User: The target is ribosomal RNA large subunit methyltransferase H.

Target sequence: MIELWTIGKPKFTFINEGEQEFVRRIRHYSKFSVESIEVKMSSRKNMSSSDVKLAEAEVIFKRLGDKKTLILLDERGKRYDSISFANKIEHWQVNAREGLVFLIGGAYGFDEALYSRAHDKVSLSDLTFSHQLIRLIFLEQLYRAHTILRGEKYHNP

Starting minibinder: DEEAEIIEAILDALERMAERDDGYDDFFGADLIEILYRVVKRQFPSDGNREFLERFEKLKEELRKR

In silico complex, binder last:
């Protein structure tokens, strides 16, 4: 089971429809879901960025437990080409006994406790782009990884 | 409208990414662009989407050349 967890929902119909197309394609290869995680909104107006990150981490830890493998999508992570990413996906799937979770953080990034808990970190692109776009880029890369592992010619121009 | 603005921003971002020449520029590809093309074509009637669709097609051709 592979899961993508995001802080908050897609804001735009356009992004949601793009996501659904990739989810449908990925599900031909593996069990896959996208989960939107809601964090309490009533306290956010008066919270520092550190308070927001901590609140987000607490919700993540409650859902994650101690057995799932956590991979952060983060600009400080390792960058991969398509073939090396596919090999890494295979490695993580084989070693993730209770599930493999990829996490896109909220507006302020991740609390340090999440970095300490995470098994690995991946950088997909320059994170100056919208988290909405990063969602779609990840889904495309995950789909491509599955096609490469099955010997399909997705990457060839 | 707000969705048109986000499509514009996404096209700008994808066009900037497509112009990069670093070693992982195969990181995104034709499937993302093709899916977004189909979604935009469906959601926005022909008059409002022509520029967007032309930009997606240009991106697809640029990636094919790589």
């Amino acid at each position: 089971m592979i899961e993508l967890w995001t802080i908050g929902k897609p804001k735009f119909t356009f992004i949601n429809e793009g996501e659904q197309e990739f989810v449908r394609r990925i599900r031909h290869y593996s069990k896959f879901s996208v989960e939107s995680i809601e964090v309490k909104m009533s306290s956010r107006k008066n919270m520092s960025s550190s308070d927001v990150k901590l609140a987000e981490a607490e919700v993540i830890f409650k859902r994650l437990g101690d057995k799932k493998t956590l991979i952060l999508l983060d600009e400080r992570g390792k960058r991969y080409d398509s073939i090396s990413f596919a090999n890494k996906i295979e490695h993580w799937q084989v070693n993730a006994r209770e599930g493999l979770v990829f996490l896109i953080g909220g507006a302020y990034g991740f609390d340090e406790a999440l970095y300490s808990r995470a098994h690995d970190k991946v950088s997909l692109s320059d994170l100056t782009f919208s988290h909405q776009l990063i969602r779609l880029i990840f889904l495309e890369q995950l789909y491509r990884a599955h096609t490469i592992l099955r010997g399909e010619k997705y990457h060839n121009p | 409208d707000e969705e048109a603005e986000i499509i514009e921003a996404i096209l700008d971002a994808l066009e900037r990414m497509a112009e990069r020449d670093d070693g992982y520029d195969d990181f995104f590809g034709a499937d993302l662009i093709e899916i977004l093309y189909r979604v935009v074509k469906r959601q926005f009637p022909s008059d409002g989407n022509r520029e967007f669709l032309e930009r997606f097609e240009k991106l697809k051709e640029e990636l094919r050349k790589r």

Advisor: All structures and outcomes discussed here are computed predictions, not experimental measurements.

User: How does the first trial, L36→I in the binder's second helix, turn out?

Advisor: It comes out behind in the prediction, so the starting design remains the incumbent. L36 rests against target F14, but the variant has no reliable pose to compare. Isoleucine branches closer to the backbone and may fit this spot less well.

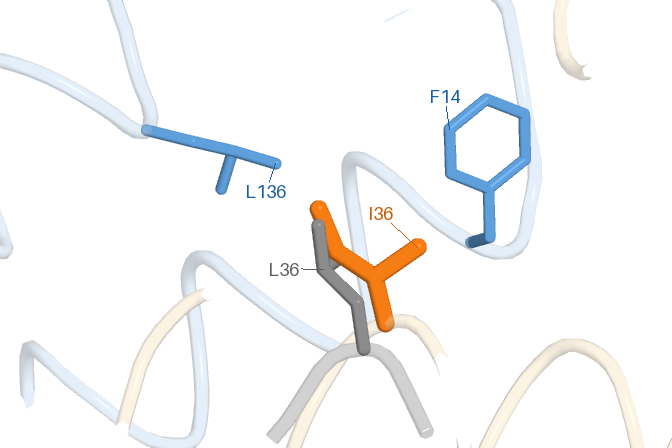
L36→I is shown with target F14 and L136, with the old side chain gray, the new one orange and target residues blue. In every panel, a dashed line is a polar contact in that particular model; the description keeps to bonds found in a majority of the models.

User: What about A13→Q in the first helix?

Advisor: Predicted affinity increases, and Q13 joins the incumbent. Alanine touches only target F129, whereas glutamine also reaches L133, probably covering more of this hydrophobic patch with its longer side chain. Elsewhere, binder I6 gains target F14, while binder E3 loses hydrogen bonds to target T13 and F14.

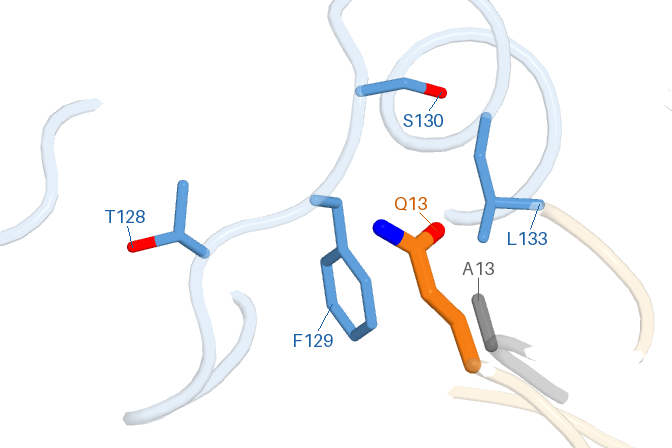
A13→Q is shown with target T128, F129, S130 and L133.

User: What does E3→M/R42→H do?

Advisor: Predicted affinity decreases sharply, and the pair is dropped. In the incumbent, E3 in the first helix touches target F12, and R42 in the second forms a salt bridge with target E17. The variant cannot be placed with confidence. Mostly neutral histidine would probably lose that bridge, but either mutation could be responsible.

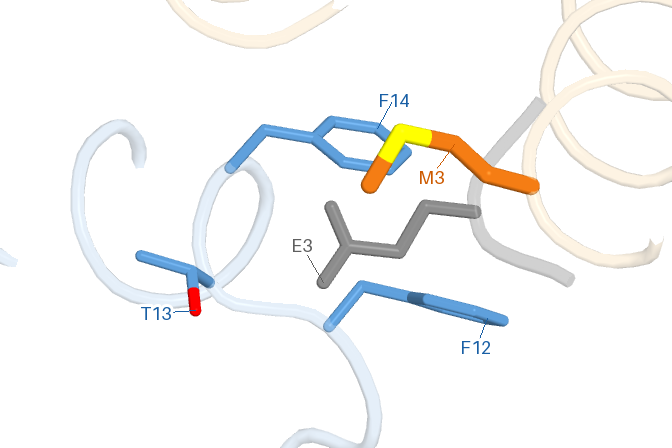
E3→M is shown with target F12, T13 and F14.

User: And E54→K in the third helix?

Advisor: The prediction is about level, so the incumbent stays. Neither residue has a steady target contact, which may explain why reversing the charge matters little. Binder D26 loses backbone hydrogen bonds to target S82 and R144 without evident cost.

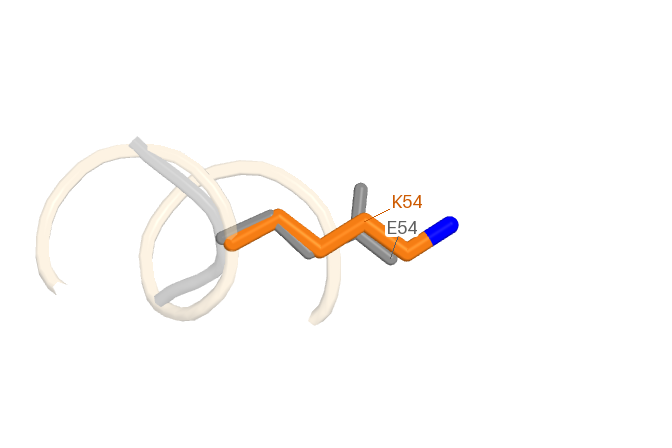
E54→K is shown with no target residue close enough to draw.

User: How does E51→P fare in the same helix?

Advisor: Predicted affinity is essentially unchanged, and E51 is retained. Proline can disturb a helix, but neither it nor the glutamate engages the target. Contacts shift elsewhere, with binder F27 trading target L124 for S82.

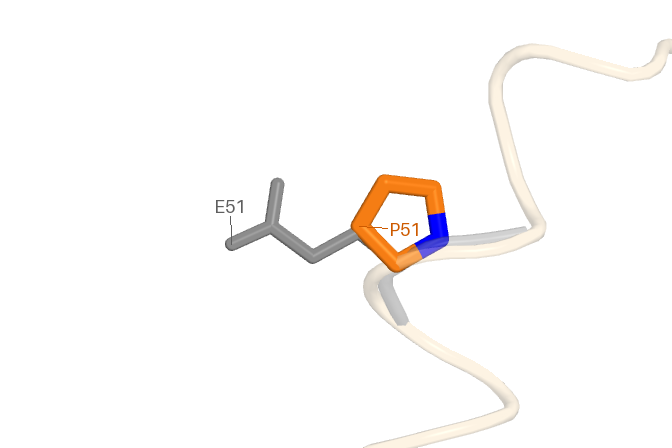
E51→P is shown with no target residue in drawing range.

User: What happens with E2→F/Y24→E?

Advisor: The pair ties with the incumbent in the prediction and is not kept. Binder position 2 touches target F12 either way. In the binder's loop, Y24 lies against target R79 and S125 and hydrogen bonds to the D126 backbone, while glutamate only grazes R79. Either those contacts matter little or gains offset them, such as a salt bridge from binder R38 to target E21.

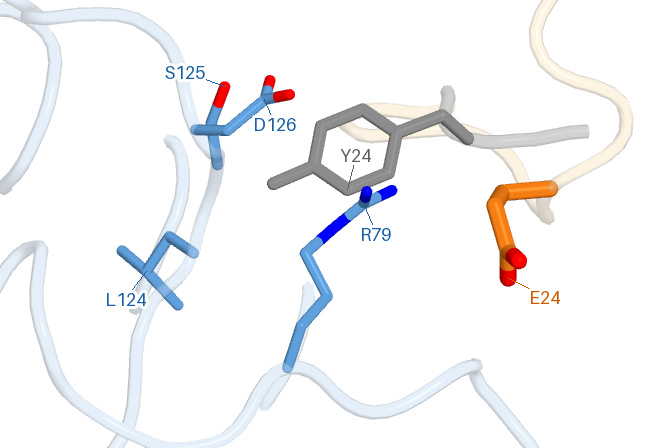
Y24→E is shown with target R79, L124, S125 and D126.

User: And I6→M/I10→V, both in the first helix?

Advisor: This variant comes out ahead in the prediction and becomes the incumbent. M6 keeps the contacts with target F12 and F14 and adds Q132, while the smaller V10 keeps target F14 but loses L133. Flexible methionine may follow this surface more closely, with valine making room, though the trial isolates neither.

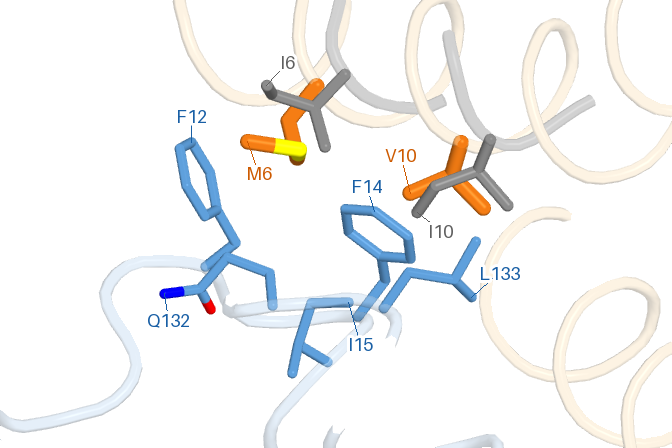
I6→M/I10→V is shown with target F12, F14, I15, Q132 and L133.

User: Does M17→I change anything?

Advisor: Predicted affinity holds steady, so M17 stays. From the first helix, methionine meets target F129 and I137, while isoleucine meets L127 and F129. This nonpolar patch seems to accept either shape.

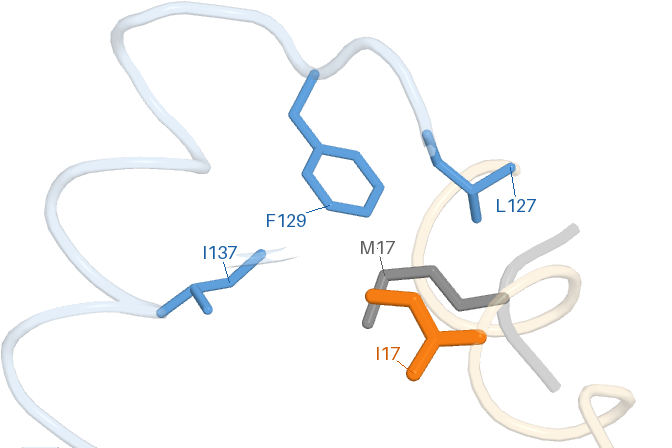
M17→I is shown with target L127, F129 and I137.

User: What comes of M6→D/Q13→S?

Advisor: It falls far behind in the prediction and is discarded. Aspartate retains target F12 but loses F14 and Q132. Serine only brushes target L133, where glutamine contacts both F129 and L133 and hydrogen bonds to the S130 backbone. Both mutations shorten the binder's reach, and one puts a charge beside aromatic rings, so both plausibly contribute.

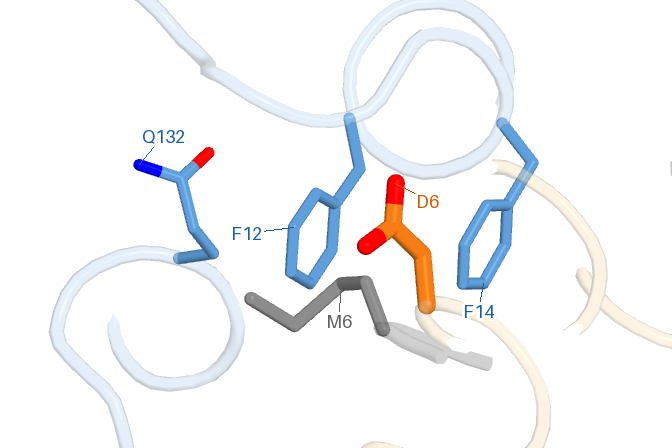
M6→D is shown with target F12, F14 and Q132.

User: How about V10→N?

Advisor: There is a large decrease in predicted affinity, so V10 stays. Valine sits against target F14; asparagine instead touches L133 and hydrogen bonds to S130. Binder M6 also loses target Q132. The new hydrogen bond probably cannot repay the cost of stripping water from an amide in such hydrophobic surroundings.

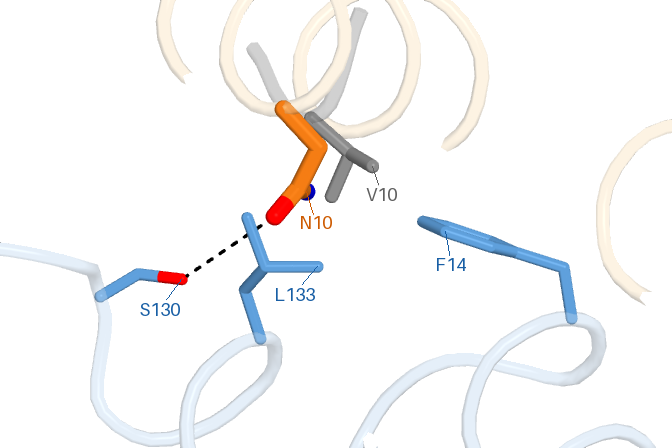
V10→N is shown with target F14, S130 and L133.

User: What is the result of Q43→T in the second helix?

Advisor: Predicted affinity increases, making this the new incumbent. Both residues touch target T13, so the local contacts do not explain the gain. Farther away, binder F27 gains contact with target I137 and a backbone hydrogen bond to Q141, which may reflect a small change in how the binder sits.

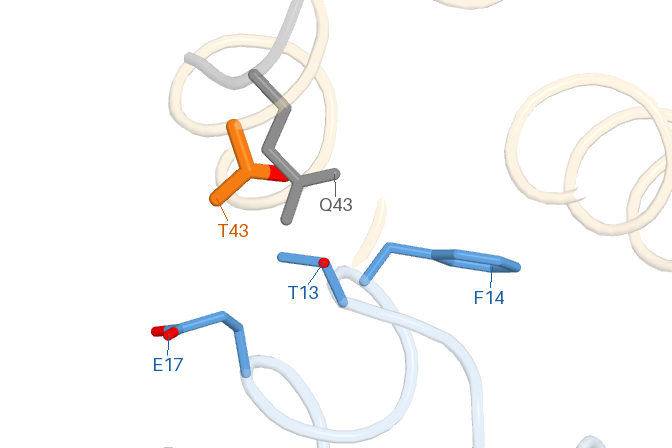
Q43→T is shown with target T13, F14 and E17.

User: And E34→Q in that helix?

Advisor: It comes out even in the prediction and is not adopted. Neither side chain contacts the target consistently, so the charge here appears to matter little.

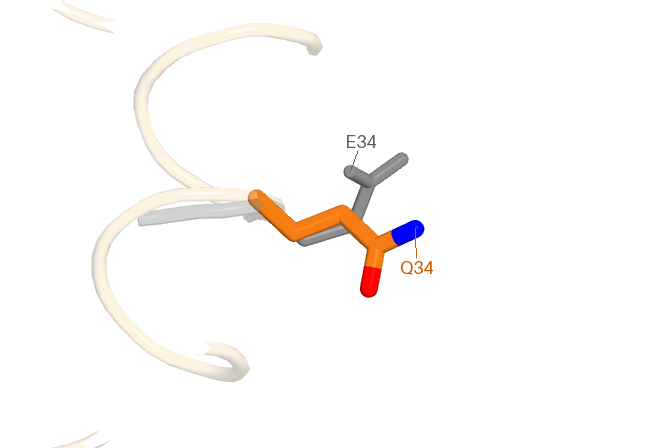
E34→Q is shown with no target residue near enough to include.

User: Where does E3→F/F28→Y land?

Advisor: Far behind in the prediction, leaving the incumbent in place. Binder E3 lies against target F12, T13 and F14 and hydrogen bonds to the T13 and F14 backbone, while binder F28, in the loop, skims target E140, Q141 and R144. The variant has no dependable pose. A phenylalanine side chain cannot make those hydrogen bonds, and tyrosine might crowd the loop, but their effects cannot be separated.

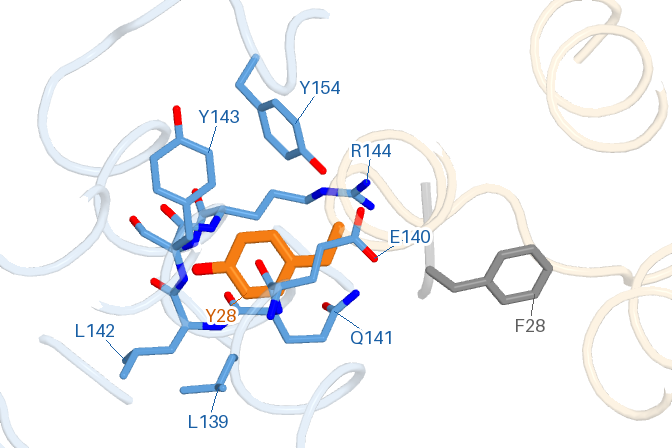
F28→Y is laid onto the earlier design's pose, with target residues including E140, Q141, Y143 and R144.

User: What about A4→V/F28→M?

Advisor: Predicted affinity decreases, and neither mutation is kept. Binder position 4 has no steady target contact before or after, while M28 replaces the light touch of F28 with a firmer one on target Q141. Binder E3 loses its hydrogen bond to the target F14 backbone, and binder F27 loses target L124 and I137. Valine suits helices less well than alanine, which might contribute.

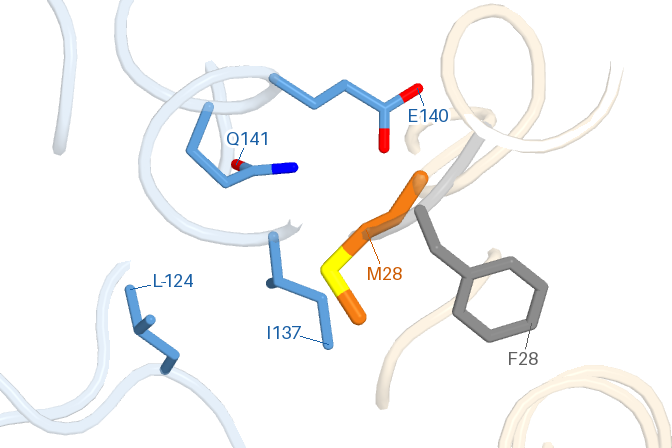
F28→M is shown with target L124, I137, E140 and Q141.

User: How does R20→N/T43→V compare?

Advisor: It comes out behind in the prediction, so the incumbent stands. R20, in the first helix, reaches target L127, a contact the shorter asparagine loses. Valine touches target T13 as threonine does but lacks its hydroxyl. Either the lost reach or the lost polarity could matter.

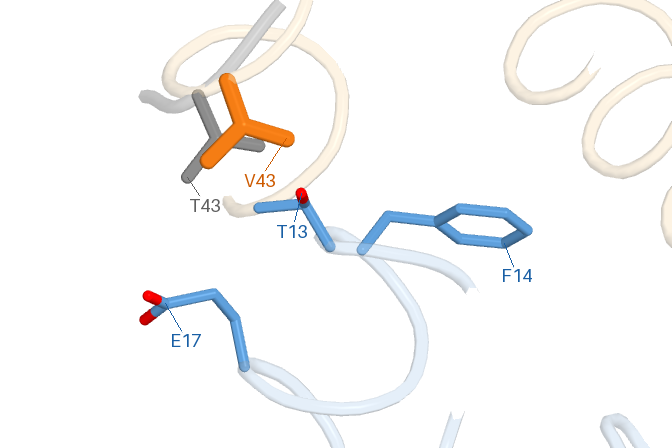
T43→V is shown with target T13, F14 and E17.

User: And V39→I in the second helix?

Advisor: Predicted affinity decreases, and V39 remains. Both residues contact target F14 and E17, but binder V40 loses target F14, and binder E3 loses its hydrogen bond to that residue's backbone. The extra bulk may nudge apart an already snug fit.

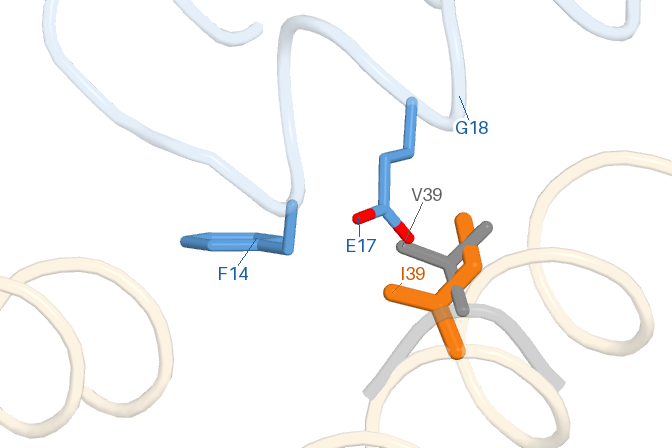
V39→I is shown with target F14, E17 and G18.

User: What does F28→M do alone?

Advisor: It leaves predicted affinity about the same and is not carried forward. Like phenylalanine, methionine only skims target E140 and Q141. Binder F27 loses target L124, I137 and its hydrogen bond to Q141, so those contacts seem dispensable here. The decrease with A4→V/F28→M therefore probably comes from A4→V or from the combination.

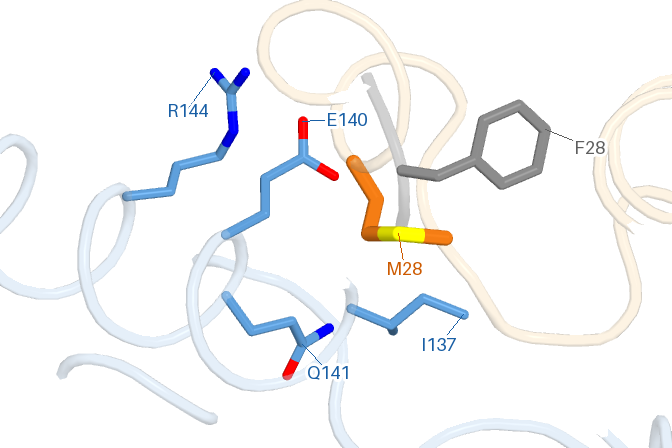
F28→M is shown with target I137, E140, Q141 and R144.

User: What happens with M6→V/I7→G?

Advisor: The pair comes out far behind in the prediction and is dropped. In the incumbent, M6 spans target F12, F14 and Q132, and binder I7 also leans on target F14. The variant's placement is too uncertain to read contacts from. It probably loses hydrophobic coverage, and glycine may also loosen the first helix.

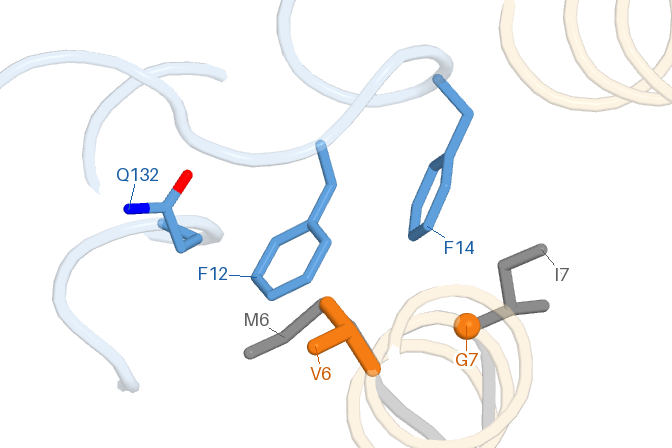
M6→V/I7→G is shown with target F12, F14 and Q132.

User: And I7→M/L32→Y?

Advisor: Predicted affinity decreases steeply, so the incumbent holds. Binder position 7 touches target F14 either way. In the second helix, L32 contacts target F22, L136 and E140; tyrosine loses L136 and the backbone hydrogen bond to E140. Binder G29 also loses its hydrogen bond to target E140. The large ring may displace this stretch of backbone, though I7→M could share responsibility.

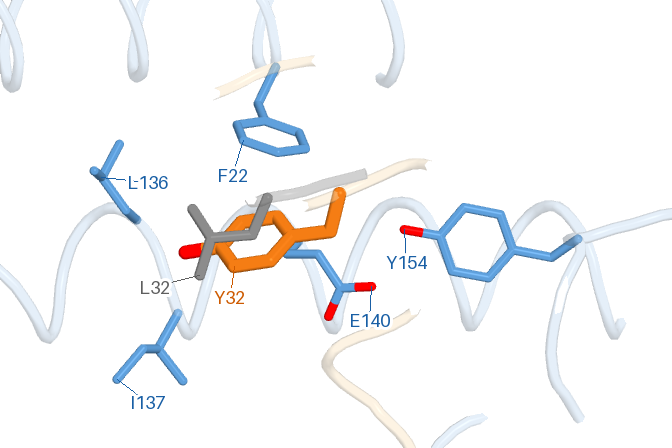
L32→Y is shown with target F22, L136, I137, E140 and Y154.

User: Which design is best overall?

Advisor: The incumbent carrying I6→M/I10→V/A13→Q/Q43→T, which comes out far ahead of the starting design in the prediction and has a confidently modelled interface.

Its sequence is: DEEAEMIEAVLDQLERMAERDDGYDDFFGADLIEILYRVVKRTFPSDGNREFLERFEKLKEELRKR

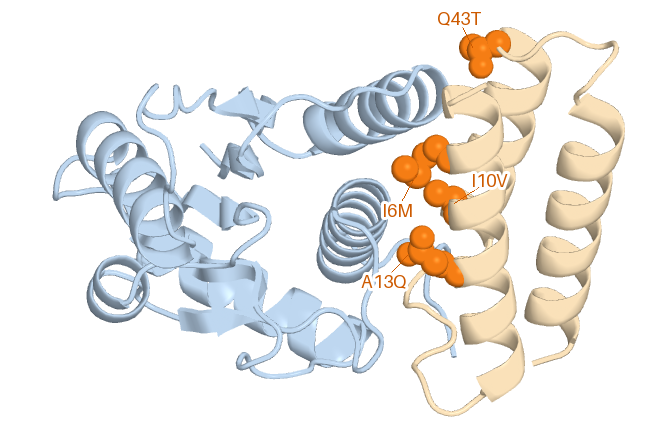
The final complex is shown with the target pale blue, the binder pale orange and side chains that differ from the start as orange spheres.

User: What does this target want from a binder?

Advisor: The predictions favor a close hydrophobic fit around target F14, supplied by binder M6, I7, V10, L36, V39 and V40. Beside that cluster, they favor glutamate at binder position 3 to hydrogen bond with the target backbone, and compact threonine at 43 against target T13. Target F129 and L133 suit the reach of glutamine at binder position 13, with either methionine or isoleucine nearby at 17.

In the modelled interface, binder L32 and I35 cover target F22, and the backbone at binder G29 and L32 hydrogen bonds to target E140. Binder D31, R38 and R42 form salt bridges with target R25, E21 and E17, respectively, although no trial isolates their value.

The predictions disfavor polar asparagine at binder position 10 and even a conservative swap to isoleucine at 36 or 39. With less certainty, because the mutations come in pairs, they argue against shortening positions 6, 7 and 13, making position 3 hydrophobic, or placing tyrosine at 32. The mutations tried away from the interface at 34, 51 and 54 leave predicted affinity about unchanged.